# Exploring a minibinder for ribosomal protein bL17

The target is bL17, a protein of the large ribosomal subunit, from Candidatus Saccharibacteria. The site is a largely helical surface bordered by strands and loops.

Target sequence: MHRHGYKGRKFGRERDQRRALMKGLATSLVEHGKIETTLPKAKELVRYIEKLITKAKKGDLHNRRLVISGLSTQAAAYKLVDEIAPQLGGRTSGHVRVTRTRLRVGDAAQMATIEFVDELKPAGKETK

Starting binder, 64 residues: YDAYDLFYDVVKYNTRAVEAGGSKEDILELTSLMVRASDAADAGDEDALRALKPRFDRLKRRLQ

Predicted starting complex, target first:
């Protein structure tokens, strides 16, 4: 019997892991305004965070719940809806940019930063 | 204990650090570990898992 040598499929775990990764990366981005990841993950995160920003700008109860479910913490969701989205002005898209940076030591993965295009005030400050 | 287990543990600690208002350095290190653990899980790379585990364990001790 030779079928046993094939490792089982981890399709469900892979999908769940990818979803959790996007939530975690988006949360870190919201909290710090700029993060570094691999280029493919950065491109995926752009699509993910743009959807959340669109919902955050709408601000009704339904969309606030969707933002909460899309981030790892309620605090990050409230930051995106109440602090960040109002500062993104009248943009309809392109709220973050991806910049290629360096090759990661060890495996030479192409790294990139993701950051908000607009200058954002730090949490807890309204003016300088 | 496989790469998925490591990944979810890192996610848990990242969430805790964000909720507690943890240092920028710690949250960014956890983010880096999430990315590397995700890569290891995607590739089924047990050697990468073994290399990442000590980094995470050291960080966990600092975050106590």
């Amino acid at each position: 019997m030779h079928r046993h040598g094939y490792k089982g499929r981890k399709f469900g775990r892979e999908r769940d892991q990818r979803r959790a990764l996007m939530k975690g990366l988006a949360t870190s981005l919201v909290e710090h305004g700029k993060i570094e990841t691999t280029l493919p993950k950065a491109k995926e995160l752009v699509r993910y965070i743009e959807k959340l920003i669109t919902k955050a700008k709408k601000g009704d109860l339904h969309n606030r719940r969707l933002v909460i479910s899309g981030l790892s913490t309620q605090a990050a969701a409230y930051k995106l809806v109440d602090e960040i989205a109002p500062q993104l002005g009248g943009r309809t898209s392109g709220h973050v940019r991806v910049t290629r940076t360096r090759l990661r030591v060890g495996d030479a993965a192409q790294m990139a930063t993701i950051e908000f295009v607009d200058e954002l005030k730090p949490a807890g400050k309204e003016t300088k | 204990y496989d790469a998925y287990d490591l990944f979810y543990d890192v996610v848990k600690y990242n969430t805790r650090a964000v909720e507690a208002g943890g240092s920028k350095e710690d949250i960014l290190e956890l983010t880096s570990l999430m990315v590397r653990a995700s890569d290891a899980a995607d590739a089924g790379d047990e050697d990468a898992l073994r290399a990442l585990k000590p980094r995470f364990d050291r960080l966990k001790r600092r975050l106590q």

From the binder's first helix, Y4 and F7 rest against the target stretch from R13 to L21. From its second, T31 hydrogen-bonds to target S28, while D39 pairs with target K41 and R104.

Every structure and binding outcome here is predicted, with nothing measured. Each candidate applies replacements to the incumbent, the best design so far, and is compared with it.

## Y8→H and Y13→T

Together, these first-helix replacements are predicted to boost binding, and both are kept. Binder Y8 hydrogen-bonds to the backbone of target Q17, which H8 only grazes, but binder S38 gains a backbone hydrogen bond with Q17. Position 13 has no lasting contact either way, and neither replacement can be credited alone.

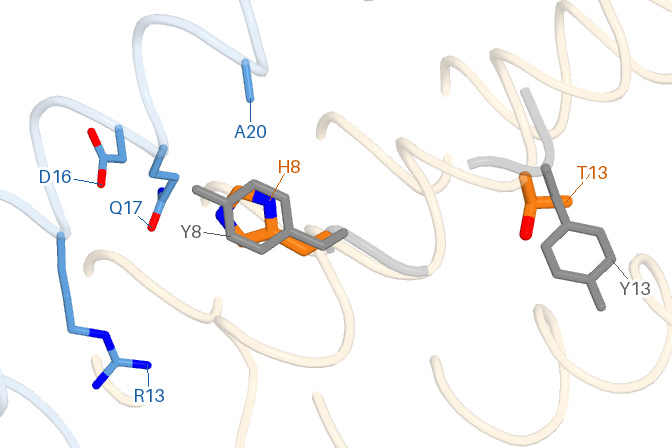
Y8→H and Y13→T with target R13, D16, Q17 and A20, showing old side chains in gray, new ones in orange and target residues in blue. The close-ups each come from a single predicted structure, whose polar contacts are dashed; the discussion ignores those that don't recur across predictions.

## N14→H

This candidate outperforms the incumbent in silico and takes its place. The first-helix asparagine only brushes the target, whereas histidine lies against target G24 and T27 and hydrogen-bonds to S28. Its ring plausibly fills space beside the glycine while offering the serine a polar partner.

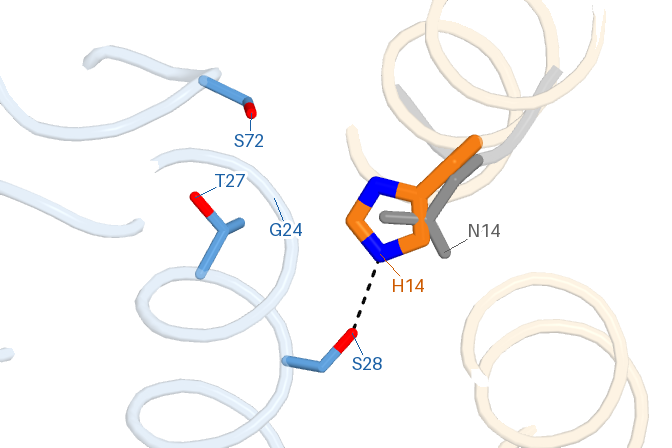
N14→H beside target G24, T27 and S28.

## D2→A and V35→N

Computed binding goes down, so the incumbent stays. Alanine removes the salt bridge from the binder's opening loop to target R13. On the second helix, N35 gives up contact with target K41 and hydrogen-bonds to T37 and the E36 backbone. Those bonds may not repay the lost charge pair and nonpolar packing.

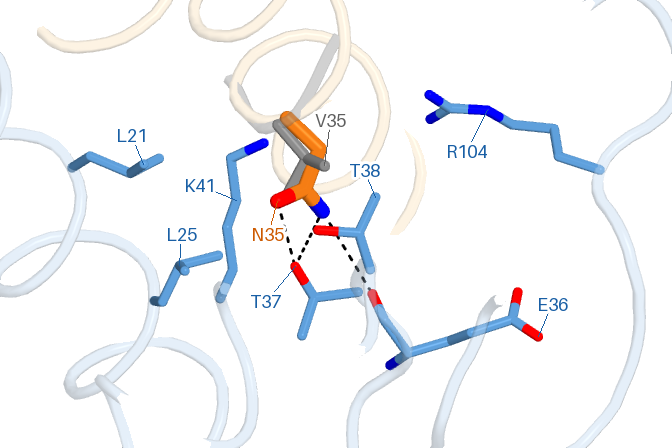
V35→N among target E36, T37 and K41.

## T15→Q and E19→S

The pair is predicted to be neutral and is set aside. On the first helix, the longer Q15 reaches target S72, while the shorter S19 largely withdraws from target T73. The changes may cancel, or this loop may contribute little.

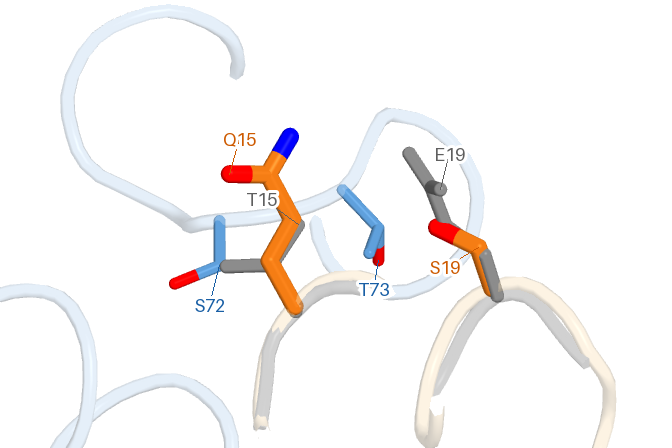
T15→Q and E19→S opposite target S72 and T73.

## V18→L

Computed binding holds steady, and valine stays. Either first-helix side chain meets target T27, E31 and T73. With the bulkier leucine, binder H14 loses contact with T27 and binder E19 with T73, suggesting that extra volume merely displaces neighbours.

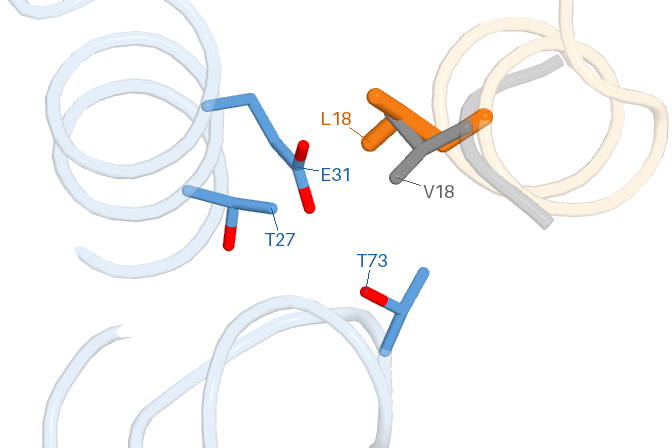
V18→L against target T27, E31 and T73.

## D57→E

This replacement is predicted to be neutral and is not adopted. It preserves the charge at a third-helix position where neither side chain engages the target.

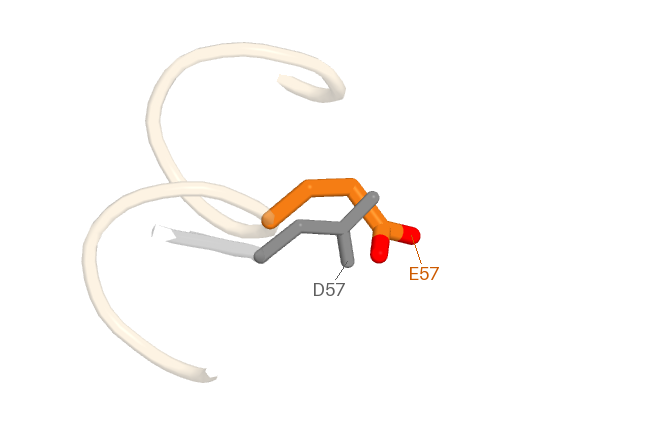
D57→E, with no target residue near enough to show.

## D2→S, R36→Y and D39→N

The candidate underperforms in silico and is dropped. On the second helix, Y36 swaps a like-charge encounter with target R104 for a hydrogen bond. However, the salt bridges from binder D2 and D39 disappear, with N39 only hydrogen-bonding to target K41. Losing the acids probably outweighs any relief.

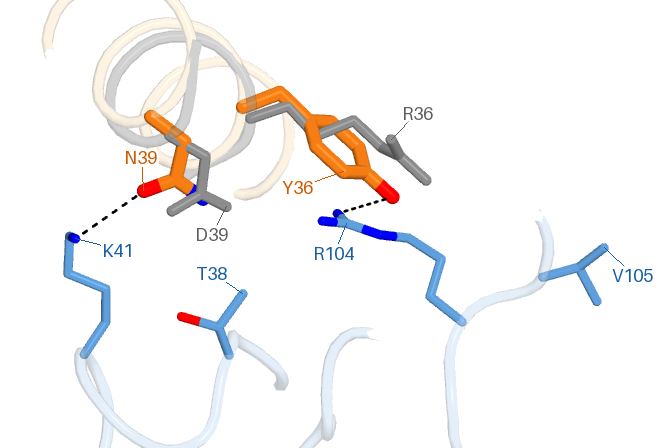
D39→N and R36→Y near target K41 and R104.

## H14→F

Predicted binding is essentially unchanged, so histidine remains. Phenylalanine covers target G24, T27 and S28 without the hydrogen bond, while binder V18 loses touch with T27. A flat ring may matter more here than that bond.

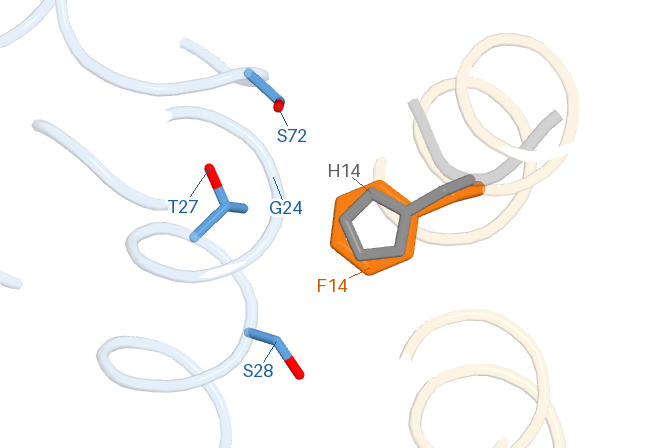
H14→F over target G24, T27 and S28.

## H8→K, S32→D and K53→L

Computed binding goes up, making this the incumbent. Where serine had no stable contact, second-helix D32 forms a salt bridge with target R104, taking over from binder D39. Binder V35 also gains contact with target L25. Neither K8 nor third-helix L53 holds the target, so the new charge pair is a plausible cause, though it is not tested alone.

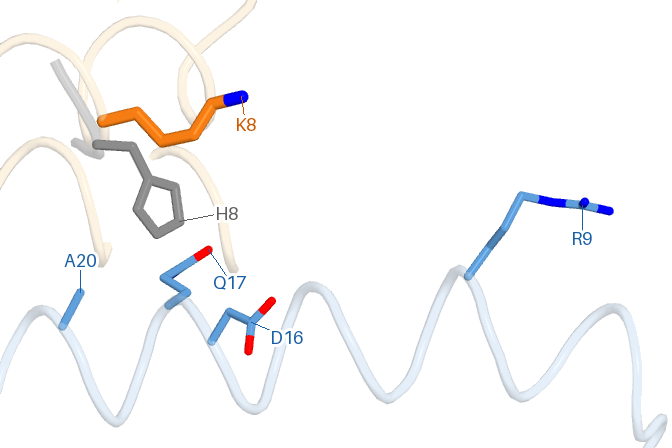
H8→K near target R9, D16, Q17 and A20.

## Y4→N, T15→Y and R36→Y

This combination is predicted to be strongly deleterious and is discarded. Binder Y4 lies against target R13 and Q17, whereas N4 offers only a hydrogen bond to Q17, and binder S38 loses its bonds to that glutamine. Y15 settles against target S72 and T73, and Y36 still meets target R104, so disruption around Q17 seems the likelier problem.

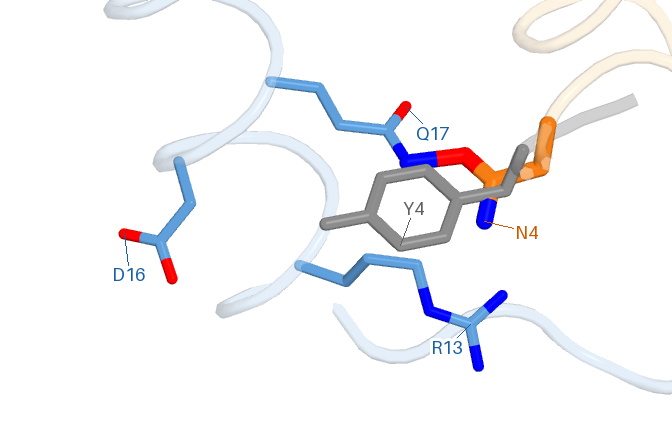
Y4→N beside target R13, D16 and Q17.

## F7→V, V11→I and L53→K

These replacements are predicted to diminish binding, and none is kept. Binder F7 spans target Q17, A20 and L21, but valine reaches only Q17. One helical turn along, I11 picks up A20 and L21, and the binder shifts position. Position 53 stays out of contact. The branched side chains appear to be an imperfect substitute for the ring.

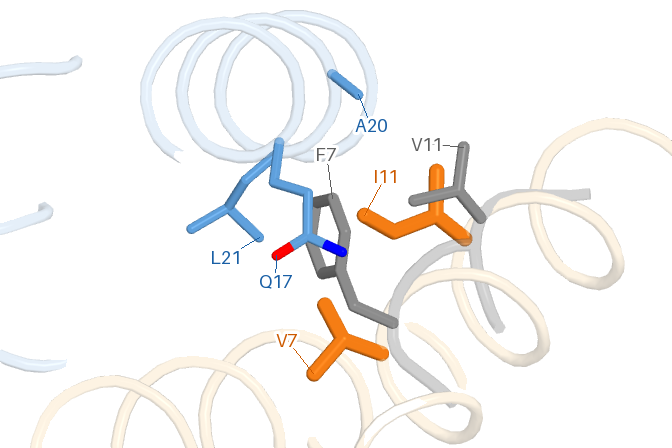
F7→V and V11→I facing target Q17, A20 and L21.

## V18→L, E19→W and K24→E

In silico, this candidate underperforms, leaving the incumbent in place. Each position keeps its target partners, with W19 on T73 and second-helix E24 on H32. Binder H14 loses target T27, but that also happens with the neutral V18→L alone. The contacts do not explain the decline.

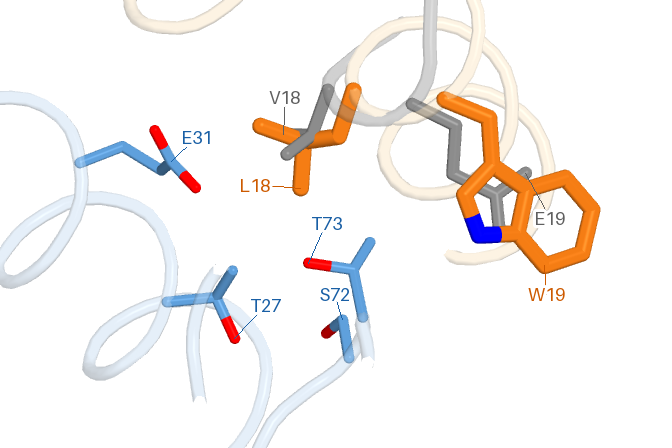
V18→L and E19→W by target T27, E31 and T73.

## H14→L, R36→D and D39→Y

Computed binding goes down, and the set is rejected. Binder D36 gains a salt bridge to target R104, while Y39 gives up the one to target K41 for packing and a hydrogen bond to T38. Binder L14 retains target G24 but loses T27 and S28, consistent with a preference for a ring there.

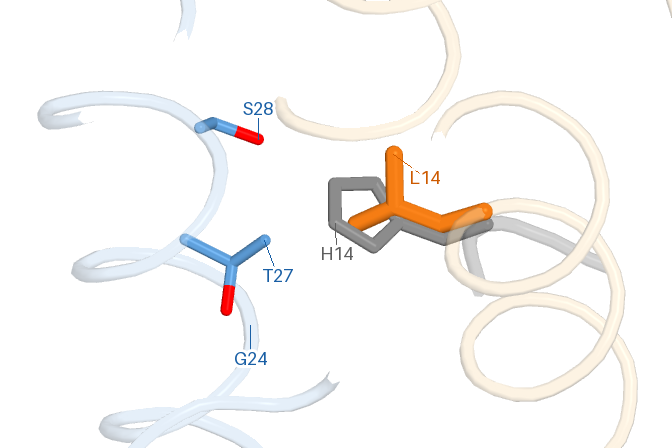
H14→L alongside target G24, T27 and S28.

## T31→Y

This single replacement is predicted to diminish binding sharply, so threonine stays. Binder T31 nestles against target S28 and hydrogen-bonds to it. With tyrosine, the binder cannot be placed reliably, so its contacts are unknown. The likely explanation is too little room for a large ring.

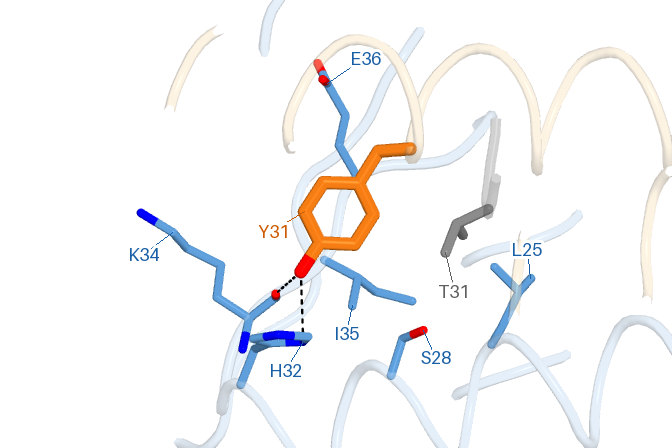
T31→Y with target L25, S28, H32 and I35.

## H14→N, I27→K and T31→S

The candidate underperforms by a wide margin in silico and goes no further. Second-helix K27 leaves target H32 for a salt bridge with target E31. Binder S31 keeps the hydrogen bond to target S28 but lacks threonine's packing, and N14 merely skims target G24. The new charge pair apparently cannot offset the looser fit.

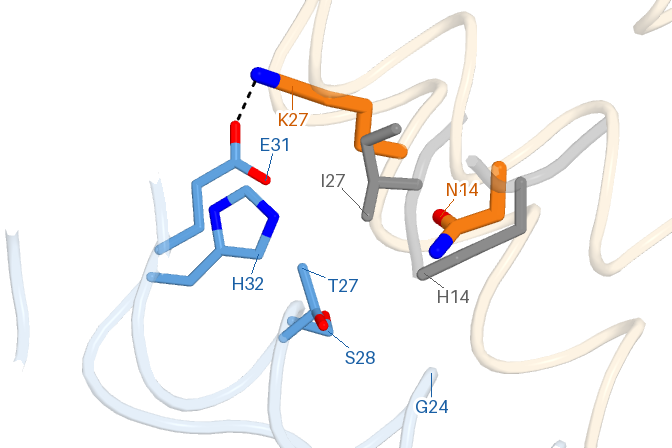
H14→N and I27→K around target G24, S28, E31 and H32.

## D39→Y

On its own, this replacement is predicted to be neutral, and aspartate is retained. Tyrosine leans on target T38 and K41 and hydrogen-bonds to T38, perhaps compensating for the lost salt bridge. That suggests the earlier decline involving D39→Y depends on H14→L, R36→D or both.

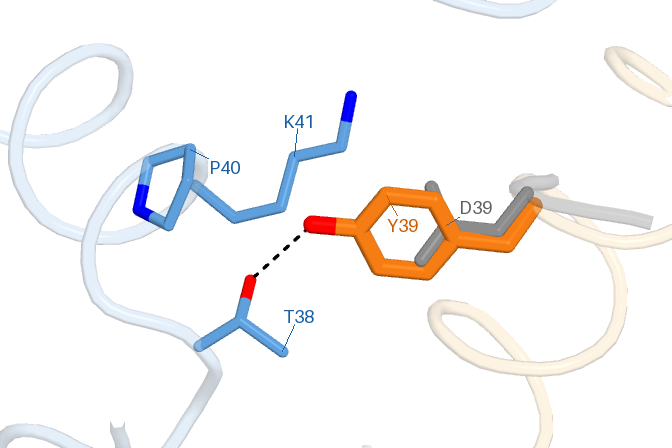
D39→Y next to target T38, P40 and K41.

## F7→V, D32→S and R36→K

Computed binding goes down steeply, and the incumbent stands. Binder V7 again loses target A20 and L21, S32 forfeits the salt bridge to target R104, and K36 keeps a positive charge beside that arginine. Weakening nonpolar packing and charge pairing together could explain the size of the fall.

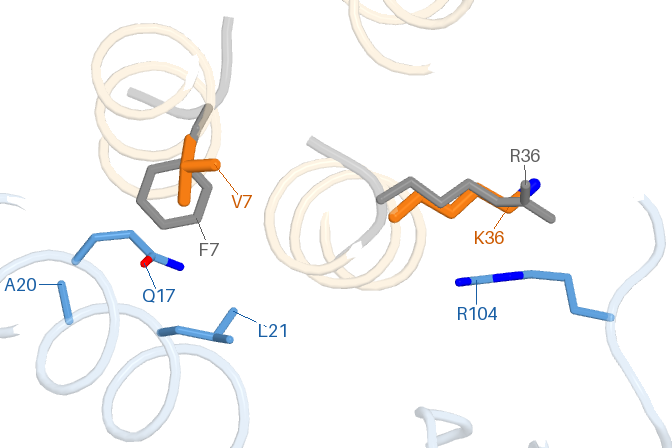
F7→V and R36→K with target Q17, A20, L21 and R104.

## The final design

The best design comes from the H8→K, S32→D and K53→L candidate and far outperforms the start in silico. Overall, it carries Y8→K, Y13→T, N14→H, S32→D and K53→L.

Final sequence: YDAYDLFKDVVKTHTRAVEAGGSKEDILELTDLMVRASDAADAGDEDALRALLPRFDRLKRRLQ

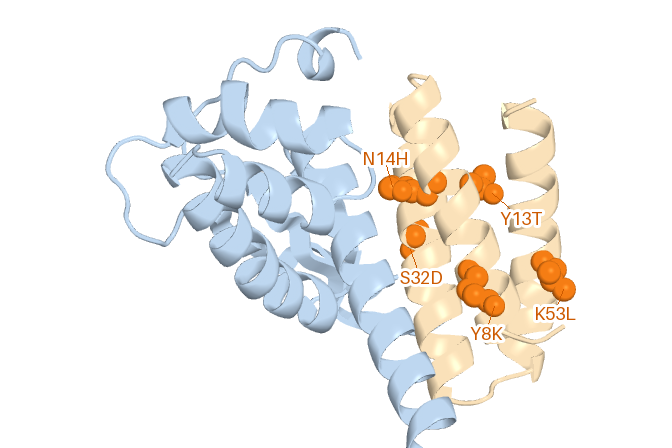
The final complex, with the target pale blue, the binder pale orange and side chains that differ from the start as orange spheres.

## What bL17 wants from a binder

The clearest predicted preferences surround target G24, T27 and S28: a ring, histidine or phenylalanine, at binder position 14, and a compact threonine at 31.

With less certainty, since the evidence comes from combined replacements, the predictions favor aromatic binder residues at 4 and 7 against target R13 to L21, and acids at 2 and 32 facing target R13 and R104. They also favor keeping binder I27 and V35 nonpolar and binder S38 bonded to target Q17. Binder position 18 accepts valine or leucine, and 39 accepts aspartate or tyrosine.

The predictions argue against a bulky ring at 31, against shrinking the rings at 4, 7 and 14, and against trading close packing for a new hydrogen bond or salt bridge.